Nanobody design against a bacterial STAS/SEC14 domain-containing protein

The target, a STAS/SEC14 domain-containing protein: MKVEIYPESDFLRTDVSGKFSLKEAKRTFLEILDAVTRYKVNKVLFDGRRIVGNPQTMERFYYGEFVAEAWRGALPLVPKFAYVLEYPVLDPARFGETVAVNRGMIVKAFDNLDDALGWLGISSANKPDAGDGI

The starting nanobody, numbered sequentially rather than by an antibody scheme: QVQLVESGGALVQPGGSLRLSCAASGFTSKIYIMRWYRQAPGKEREWVAGMLISTGSTSYEDSVKGRFTISRDDARNTVYLQMNSLKPEDTAVYYCNVLTEDSYWGQGTQVTVSS

In silico complex, binder last:
Amino acid sequence: MKVEIYPESDFLRTDVSGKFSLKEAKRTFLEILDAVTRYKVNKVLFDGRRIVGNPQTMERFYYGEFVAEAWRGALPLVPKFAYVLEYPVLDPARFGETVAVNRGMIVKAFDNLDDALGWLGISSANKPDAGDGI
Amino acid sequence: QVQLVESGGALVQPGGSLRLSCAASGFTSKIYIMRWYRQAPGKEREWVAGMLISTGSTSYEDSVKGRFTISRDDARNTVYLQMNSLKPEDTAVYYCNVLTEDSYWGQGTQVTVSS
């Protein structure tokens, strides 16, 4: 899996691609967590639409548990974290999201960019290349 | 071989100070976070303090803010917990935790605050 990190004026835009593995997904999250601290942003877009694979239910649980533990120990602030994903990486049951939210994360998964940016409160005026009209 | 070595636990009077150390060695993956936890007798293990290694950003449990300070030795992947104004309720086994893609724990060091 690869992660590309683009600090914007009021959020961190991240682009994640490649074949899903739990180990690399955890590493990718830690790289984003490091960038959040360095750039002092409180909103993160995780654009994972180019991730391929079908994560197992237990992998979704362990990922959700891992990210919540990592946040709790590392930062005084818990940013809003929006995932944009494609099926089947996007879980229709949202199990991993539920696990993380129950452990104190402000996180939500979306099937499209516009809804994710709306949830983050990102203005359409700050989007030079809106694929689907923001 | 991955090793986490805690040291510095002792018996100390209330109002005293201790410095705990956690030295990490043998890691082949990047270390992102080093943390301190504690477990008092008959209680669950609780988070005390953490540091994001790349930036030095720190965070503390409310009950230890202003009394405990986490710091690092940049040369050695070593993190310290300076514990000041110690209280009997700080009595616990203190554990180092290191986060890479996986979570690693030390064996713990005993801190006892008693008159």
């Amino acid at each position: 899996m690869k992660v590309e990190i683009y600090p914007e004026s009021d959020f961190l835009r991240t682009d994640v691609s490649g074949k899903f593995s739990l180990k690399e997904a955890k590493r990718t999250f830690l790289e984003i967590l490091d960038a959040v601290t360095r750039y002092k942003v409180n909103k993160v877009l995780f654009d994972g639409r180019r991730i391929v694979g079908n994560p197992q239910t237990m992998e979704r649980f362990y990922y959700g548990e891992f990210v919540a533990e990592a946040w709790r120990g590392a930062l005084p602030l818990v940013p809003k974290f929006a995932y944009v994903l494609e099926y089947p990486v996007l879980d229709p049951a949202r199990f991993g999201e539920t696990v993380a939210v129950n452990r104190g994360m402000i996180v939500k998964a979306f099937d499209n960019l516009d809804d994710a940016l709306g949830w983050l409160g990102i203005s359409s005026a700050n989007k030079p290349d809106a694929g689907d009209g923001i | 071989q991955v090793q986490l070595v805690e040291s510095g636990g002792a018996l100390v009077q209330p109002g005293g100070s201790l410095r705990l150390s956690c030295a990490a060695s043998g890691f082949t993956s990047k270390i992102y976070i080093m943390r301190w936890y504690r477990q008092a007798p008959g209680k669950e293990r609780e988070w005390v303090a953490g540091m994001l290694i790349s930036t030095g950003s720190t965070s503390y449990e409310d009950s230890v803010k202003g009394r405990f300070t986490i710091s690092r030795d940049d040369a050695r992947n070593t993190v310290y917990l300076q514990m000041n104004s110690l209280k009997p309720e700080d009595t616990a086994v203190y554990y180092c935790n290191v986060l890479t893609e996986d979570s690693y724990w030390g064996q713990g060091t005993q801190v006892t605050v008693s008159s």

All structures and binding outcomes here were computed, not measured.

The first candidate was E101R in CDR3, where the glutamate lay against target K23 and R27. Bearing this swap, the binder was predicted to bind less strongly, and the starting design remained the incumbent. No reliable pose emerged, but an arginine facing two basic side chains probably met repulsion.

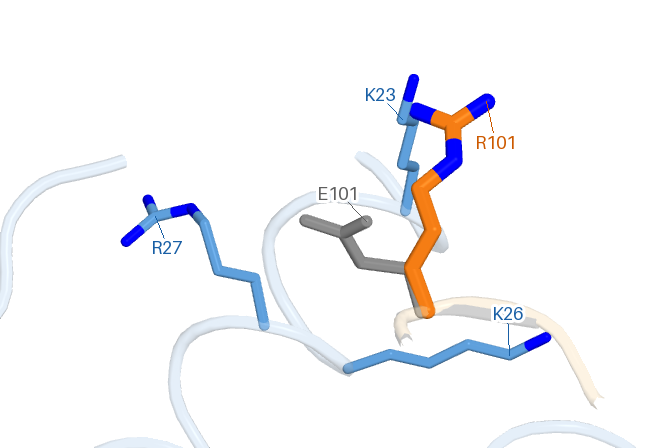
E101R laid onto the earlier design's pose, with the old side chain in gray, the new one in orange and target K23, K26 and R27 in blue. Each close-up shows one of several predicted models, with close polar atoms joined by dashes; the text counts only contacts that most of the models share.

Next came K30S in CDR1 with L52R and T55G in CDR2. Binder K30 had no steady partner, while L52 touched target T37 and T55 touched target T37 and R38. The predicted outcome was a large loss of affinity. The binder could not be placed with confidence. Stripping nonpolar contact from around target T37 may have hurt, though no single swap could be blamed.

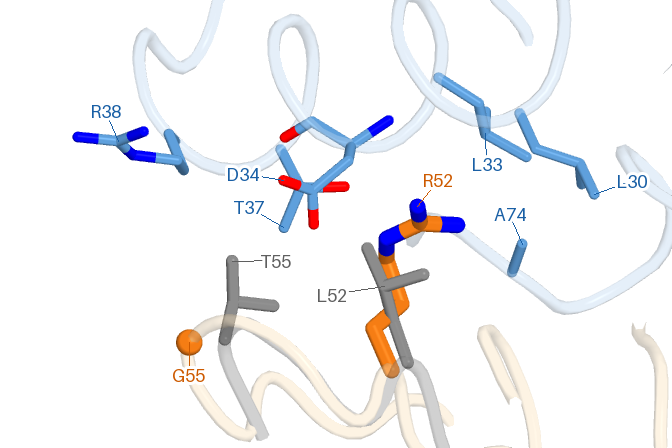
L52R and T55G, shown with target D34, T37, R38 and A74.

Consider S57V, at a CDR2 serine that only grazed target T37, A74 and L75. Predicted affinity rose, and this candidate became the incumbent. The valine was also only in light contact, with target T37, A74 and P76, so the contacts explained little. A nonpolar group may simply have suited this largely hydrophobic patch.

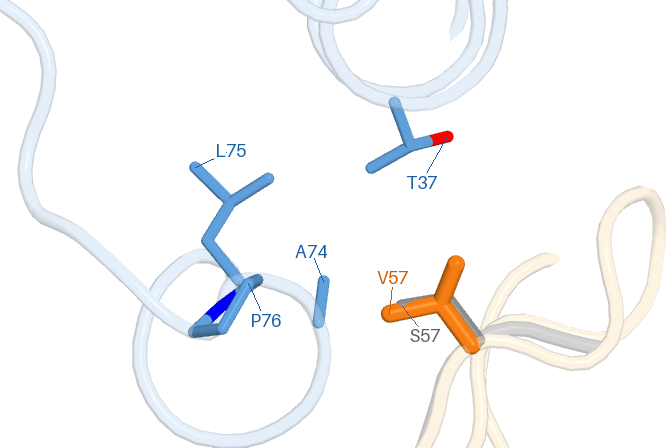
S57V, shown with target T37, A74, L75 and P76.

L99E replaced a CDR3 leucine that rested on target F66 and A70. Owing to this swap, the modelled complex weakened greatly. There was no dependable pose to inspect, but burying a carboxylate against a phenyl ring and a methyl group would probably cost hydration with nothing in return.

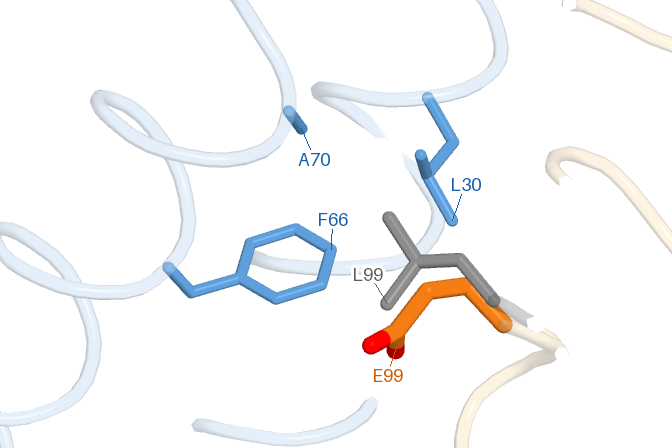
L99E, shown with target L30, F66 and A70.

The next candidate combined K30N, Y32K and T55L. In the incumbent's CDR1, K30 now formed a salt bridge with target E31, and Y32 lay on target L30 and E31, hydrogen-bonding to the latter. Binder T55 touched target T37 and R38, with a hydrogen bond to T37. The short version of the prediction: likely worse binding. L55 still reached both partners but lacked the hydrogen bond, neither N30 nor K32 held a steady contact, and binder L52 slipped off target A74. The loosening of CDR1 was a plausible contributor.

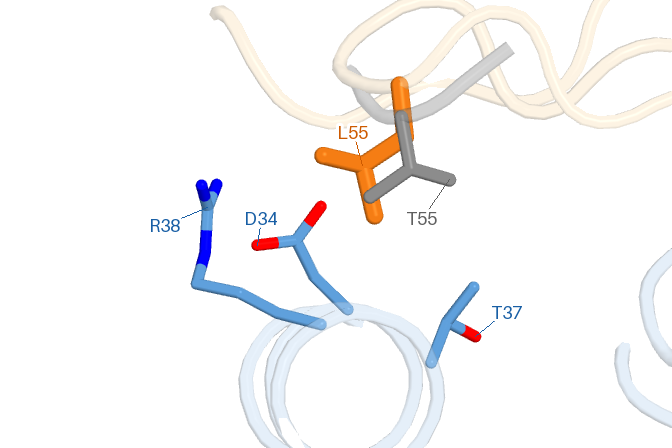
T55L, shown with target D34, T37 and R38.

I33L, S54G and T55I followed. In CDR1, I33 sat against target A70 and A74, while in CDR2, S54 and T55 hydrogen-bonded to target D34 and T37 respectively. Bearing these swaps, the binder was expected to bind far less strongly. Its position on the target was uncertain. Removing two bonding hydroxyls could have been responsible, as could the altered shape at binder position 33.

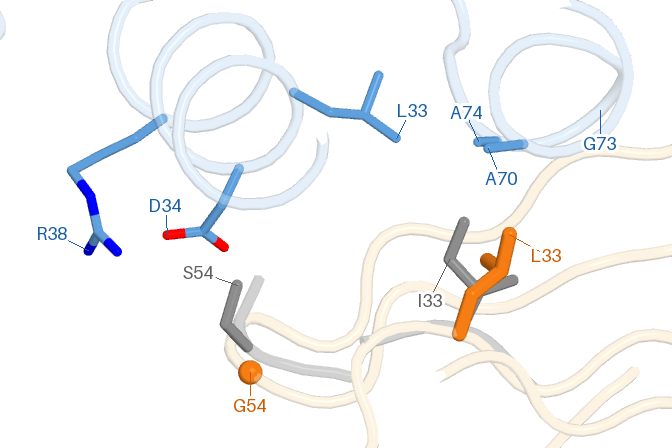
I33L and S54G, shown with target D34, R38, A70 and A74.

L52I altered a CDR2 leucine that by now contacted target D34, T37 and A74. The predicted outcome was a gain of affinity, and the swap joined V57 in the incumbent. Isoleucine kept target T37 and A74 but gave up D34, so the contacts did not account for the gain. Its beta-branched shape may have steadied the local backbone.

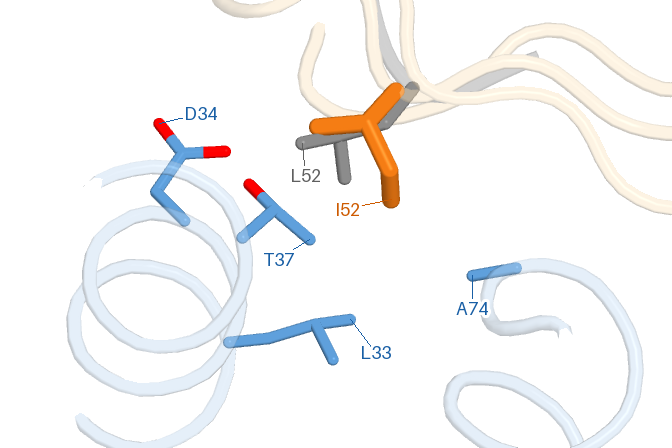
L52I, shown with target L33, D34, T37 and A74.

Consider T100V, at a CDR3 threonine that just brushed target L30 and F66. Relative to the incumbent, computed affinity fell sharply. Valine brushed the same residues, but binder K30 and Y32 lost their polar links to target E31, and binder I33 left target A70. Since the two side chains are nearly the same shape, the threonine hydroxyl may have helped organize the binding loops.

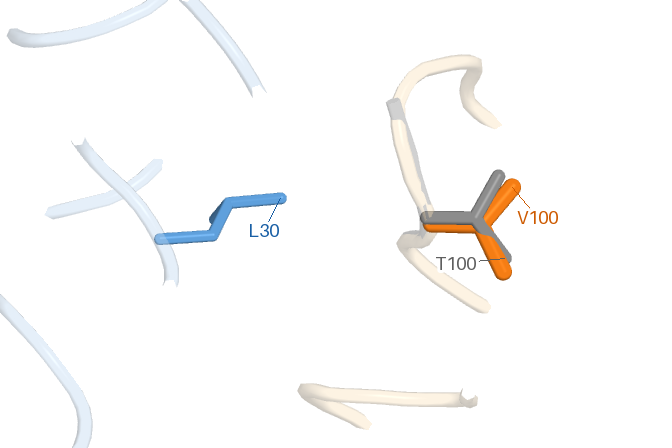
T100V, shown with target L30.

Y32F removed the hydroxyl from the CDR1 tyrosine that covered target L30 and E31 and hydrogen-bonded to E31. With this swap, the modelled complex stayed about as strong as before, and the incumbent kept its tyrosine. Phenylalanine held both packing contacts without the hydrogen bond, suggesting that the ring mattered more than the hydroxyl.

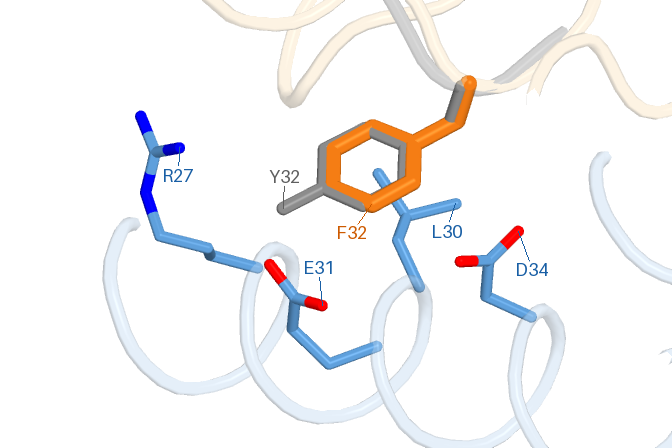
Y32F, shown with target R27, L30, E31 and D34.

G50Q added a side chain to a CDR2 glycine in marginal contact with target G73. In short, the prediction was for worse binding. Glutamine made a hydrogen bond to the backbone of target R72, and binder S59 took over from binder R35 against target G73. These contacts did not explain the loss, though accommodating a long side chain may have cost more than the bond repaid.

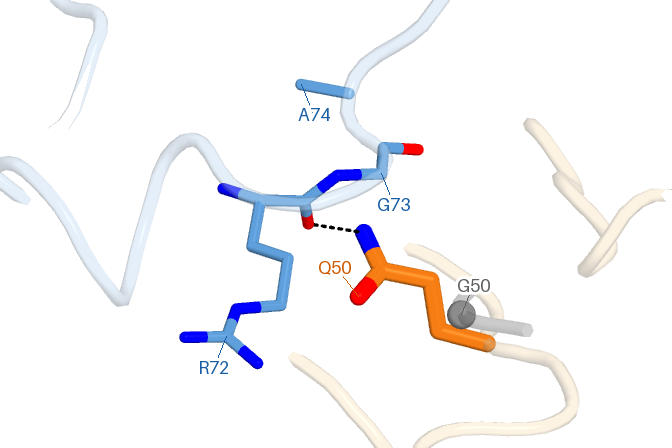
G50Q, shown with target R72, G73 and A74.

Y32K, L99I and E101D were then tried together. They replaced the ring on target L30 and E31, the leucine on target F66 and A70, and the glutamate beside target K23 and R27. Bearing all three, the binder was predicted to bind much less strongly. No trustworthy pose was found. Lysine at binder position 32 had now appeared in two weaker candidates, but never alone, so its share was unclear.

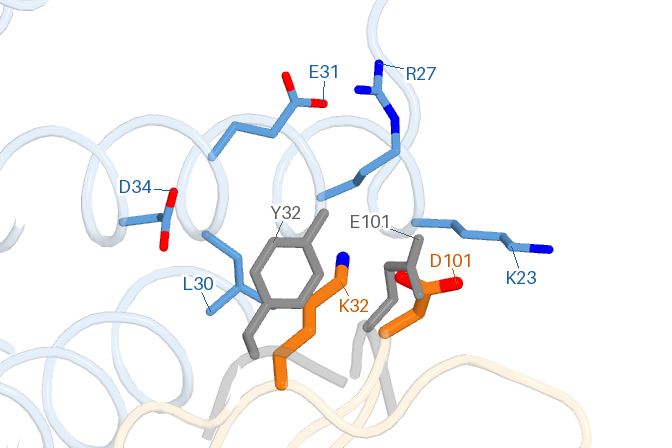
E101D and Y32K, shown with target K23, R27, L30 and E31.

Another candidate combined G50S, V57Y and E101T. Binder G50 skimmed target G73, V57 skimmed target T37, A74 and P76, and E101 leaned on target K23 and R27. The predicted outcome was a gain of affinity, and all three swaps passed into the incumbent.

Y57 lay across target T37, G73, A74 and L75 and hydrogen-bonded to the backbone of A74 and L75. Binder T101 added target K26 to its neighbours, while S50 remained peripheral. Elsewhere, binder I52 gained target D34 and G73, and binder S59 bonded to the backbone of target R72, although binder I33, R35 and T55 each shed some packing. Tyrosine plausibly suited the end of this target helix, where nonpolar surface adjoins free backbone groups, but its contribution was not isolated.

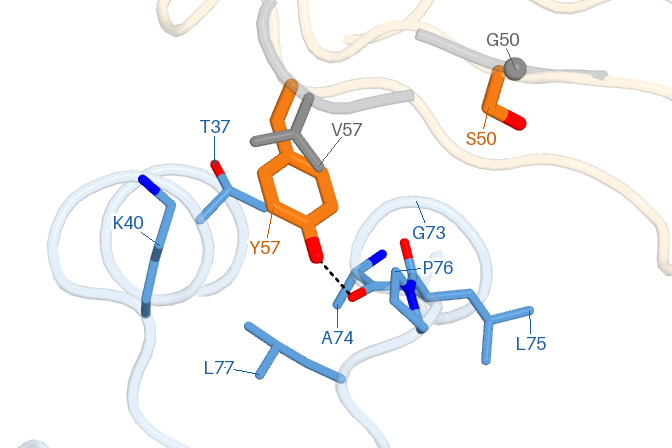
V57Y and G50S, shown with target T37, G73, A74, L75 and P76.

Consider next Y32W, T55E and L99V. Binder Y32 still engaged target L30 and E31, T55 bonded to target T37 and touched R38, and L99 rested on target F66. Relative to the incumbent, predicted affinity was greatly lowered. The pose was too uncertain to read. A bulkier ring, a new carboxylate near target D34 and a shorter reach toward target F66 were all possible causes.

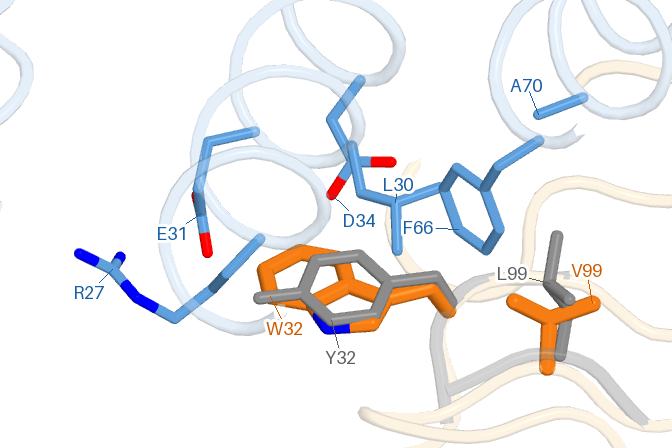
Y32W and L99V laid onto the earlier design's pose, with target L30, E31, F66 and A70.

Y32R, on its own, exchanged the ring on target L30 and E31 for a long, charged side chain. Owing to this swap, the modelled complex weakened severely. Arginine kept target L30 and formed a salt bridge with target D34, but binder K30 lost its bridges to target E31 and D34, and binder I52 also came off D34. Arginine probably competed with the nearby lysine while failing to replace the ring's flat surface.

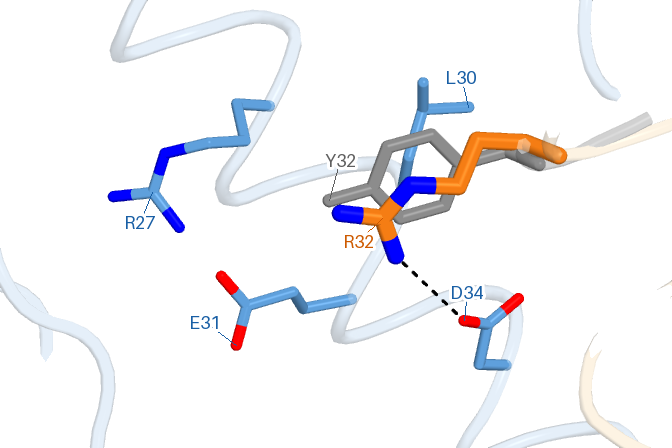
Y32R, shown with target R27, L30, E31 and D34.

S50G, I52S and T101S shortened three side chains. Binder S50 hardly met target G73, I52 nestled among target L33, D34, T37 and G73, and T101 contacted target K23, K26 and R27. The short version of the prediction: likely much worse binding. G50 stayed marginal, S52 had only a backbone-to-backbone hydrogen bond with target G73, and S101 lost target K26. Binder I33, W47 and T55 also changed contacts, with T55 losing its hydrogen bond. Removal of the isoleucine's bulk seemed the likeliest cause, though it was not tested separately.

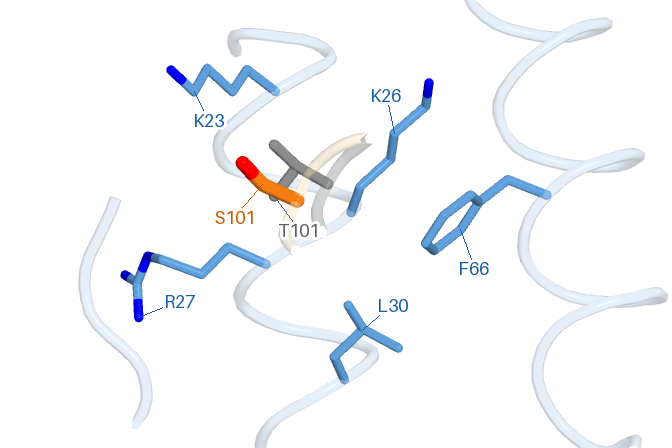
T101S, shown with target K23, K26 and R27.

Y32R returned alongside T55H and L99F, at positions that had touched target L30 and E31, T37 and R38, and F66 respectively. Bearing these swaps, the binder was predicted to bind far less strongly. H55 nevertheless hydrogen-bonded to target D34, T37 and the R38 backbone, and F99 spread over target F66, E69 and A70. Binder R32 touched only target L30, binder K30 again lost its salt bridges, and framework W47 left target R72. Since Y32R alone had done similar damage, the other two swaps could not be judged.

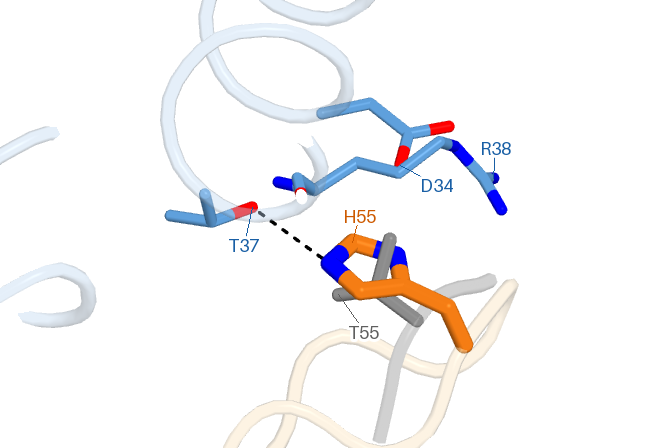
T55H, shown with target D34, T37 and R38.

K30G removed the CDR1 lysine that bridged to target E31 and D34. The predicted outcome was essentially no change in affinity, and the incumbent stood. Glycine found no lasting partner and binder Y32 lost its contacts, but binder I31 moved onto target L30, E31 and D34. The loop apparently had a second, comparable way to cover this helix.

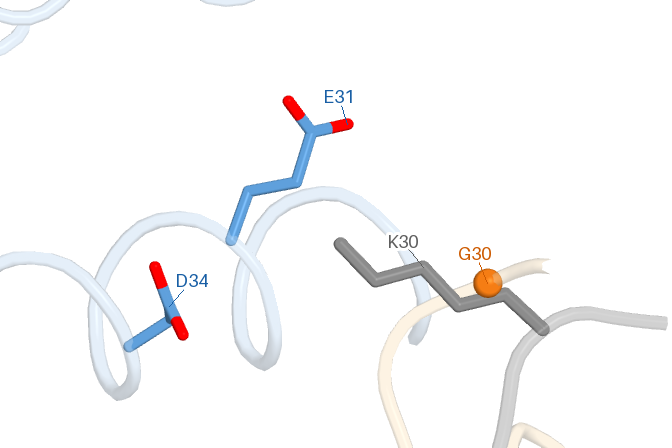
K30G, shown with target E31 and D34.

The best design was therefore the twelfth candidate, which differed from the start by G50S, L52I, S57Y and E101T. It had a confidently modelled interface and was predicted to bind far better than the starting nanobody.

Its sequence: QVQLVESGGALVQPGGSLRLSCAASGFTSKIYIMRWYRQAPGKEREWVASMIISTGYTSYEDSVKGRFTISRDDARNTVYLQMNSLKPEDTAVYYCNVLTTDSYWGQGTQVTVSS

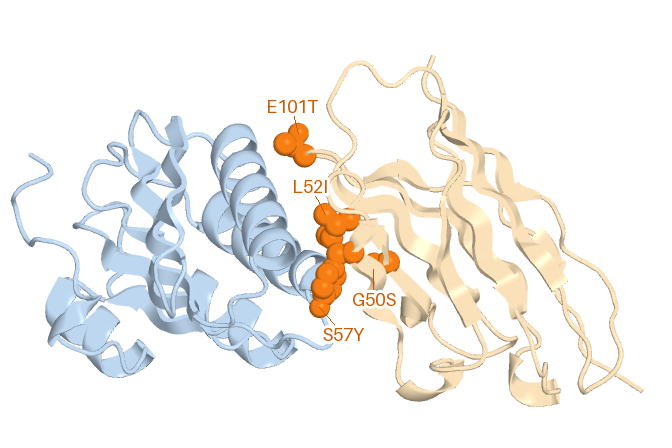
The whole final complex, with the target in pale blue, the binder in pale orange and the side chains that differ from the start as orange spheres.

The predictions favored a CDR2 that spanned the target's helix at L33 to R38 and the helix end at R72 to L75. Isoleucine was preferred to leucine at binder position 52. At 57, valine beat serine, and the best design had a tyrosine that combined packing with bonds to the target backbone, supported by binder S59 and W47. Binder S54 and T55 supplied hydrogen bonds to target D34 and T37, though neither was varied alone, and binder position 50 did best when small.

In CDR1, the predictions favored tyrosine or phenylalanine at 32, over target L30 and E31, whereas the salt bridges of binder K30 were dispensable when the loop could repack. In CDR3, they favored leucine at 99 against target F66 and threonine at 100, and accommodated threonine at 101 beside the target's basic patch. The single swaps they argued against were arginine at binder position 32 or 101, glutamate at 99, glutamine at 50 and valine at 100, even where the new side chain offered a salt bridge or hydrogen bond of its own.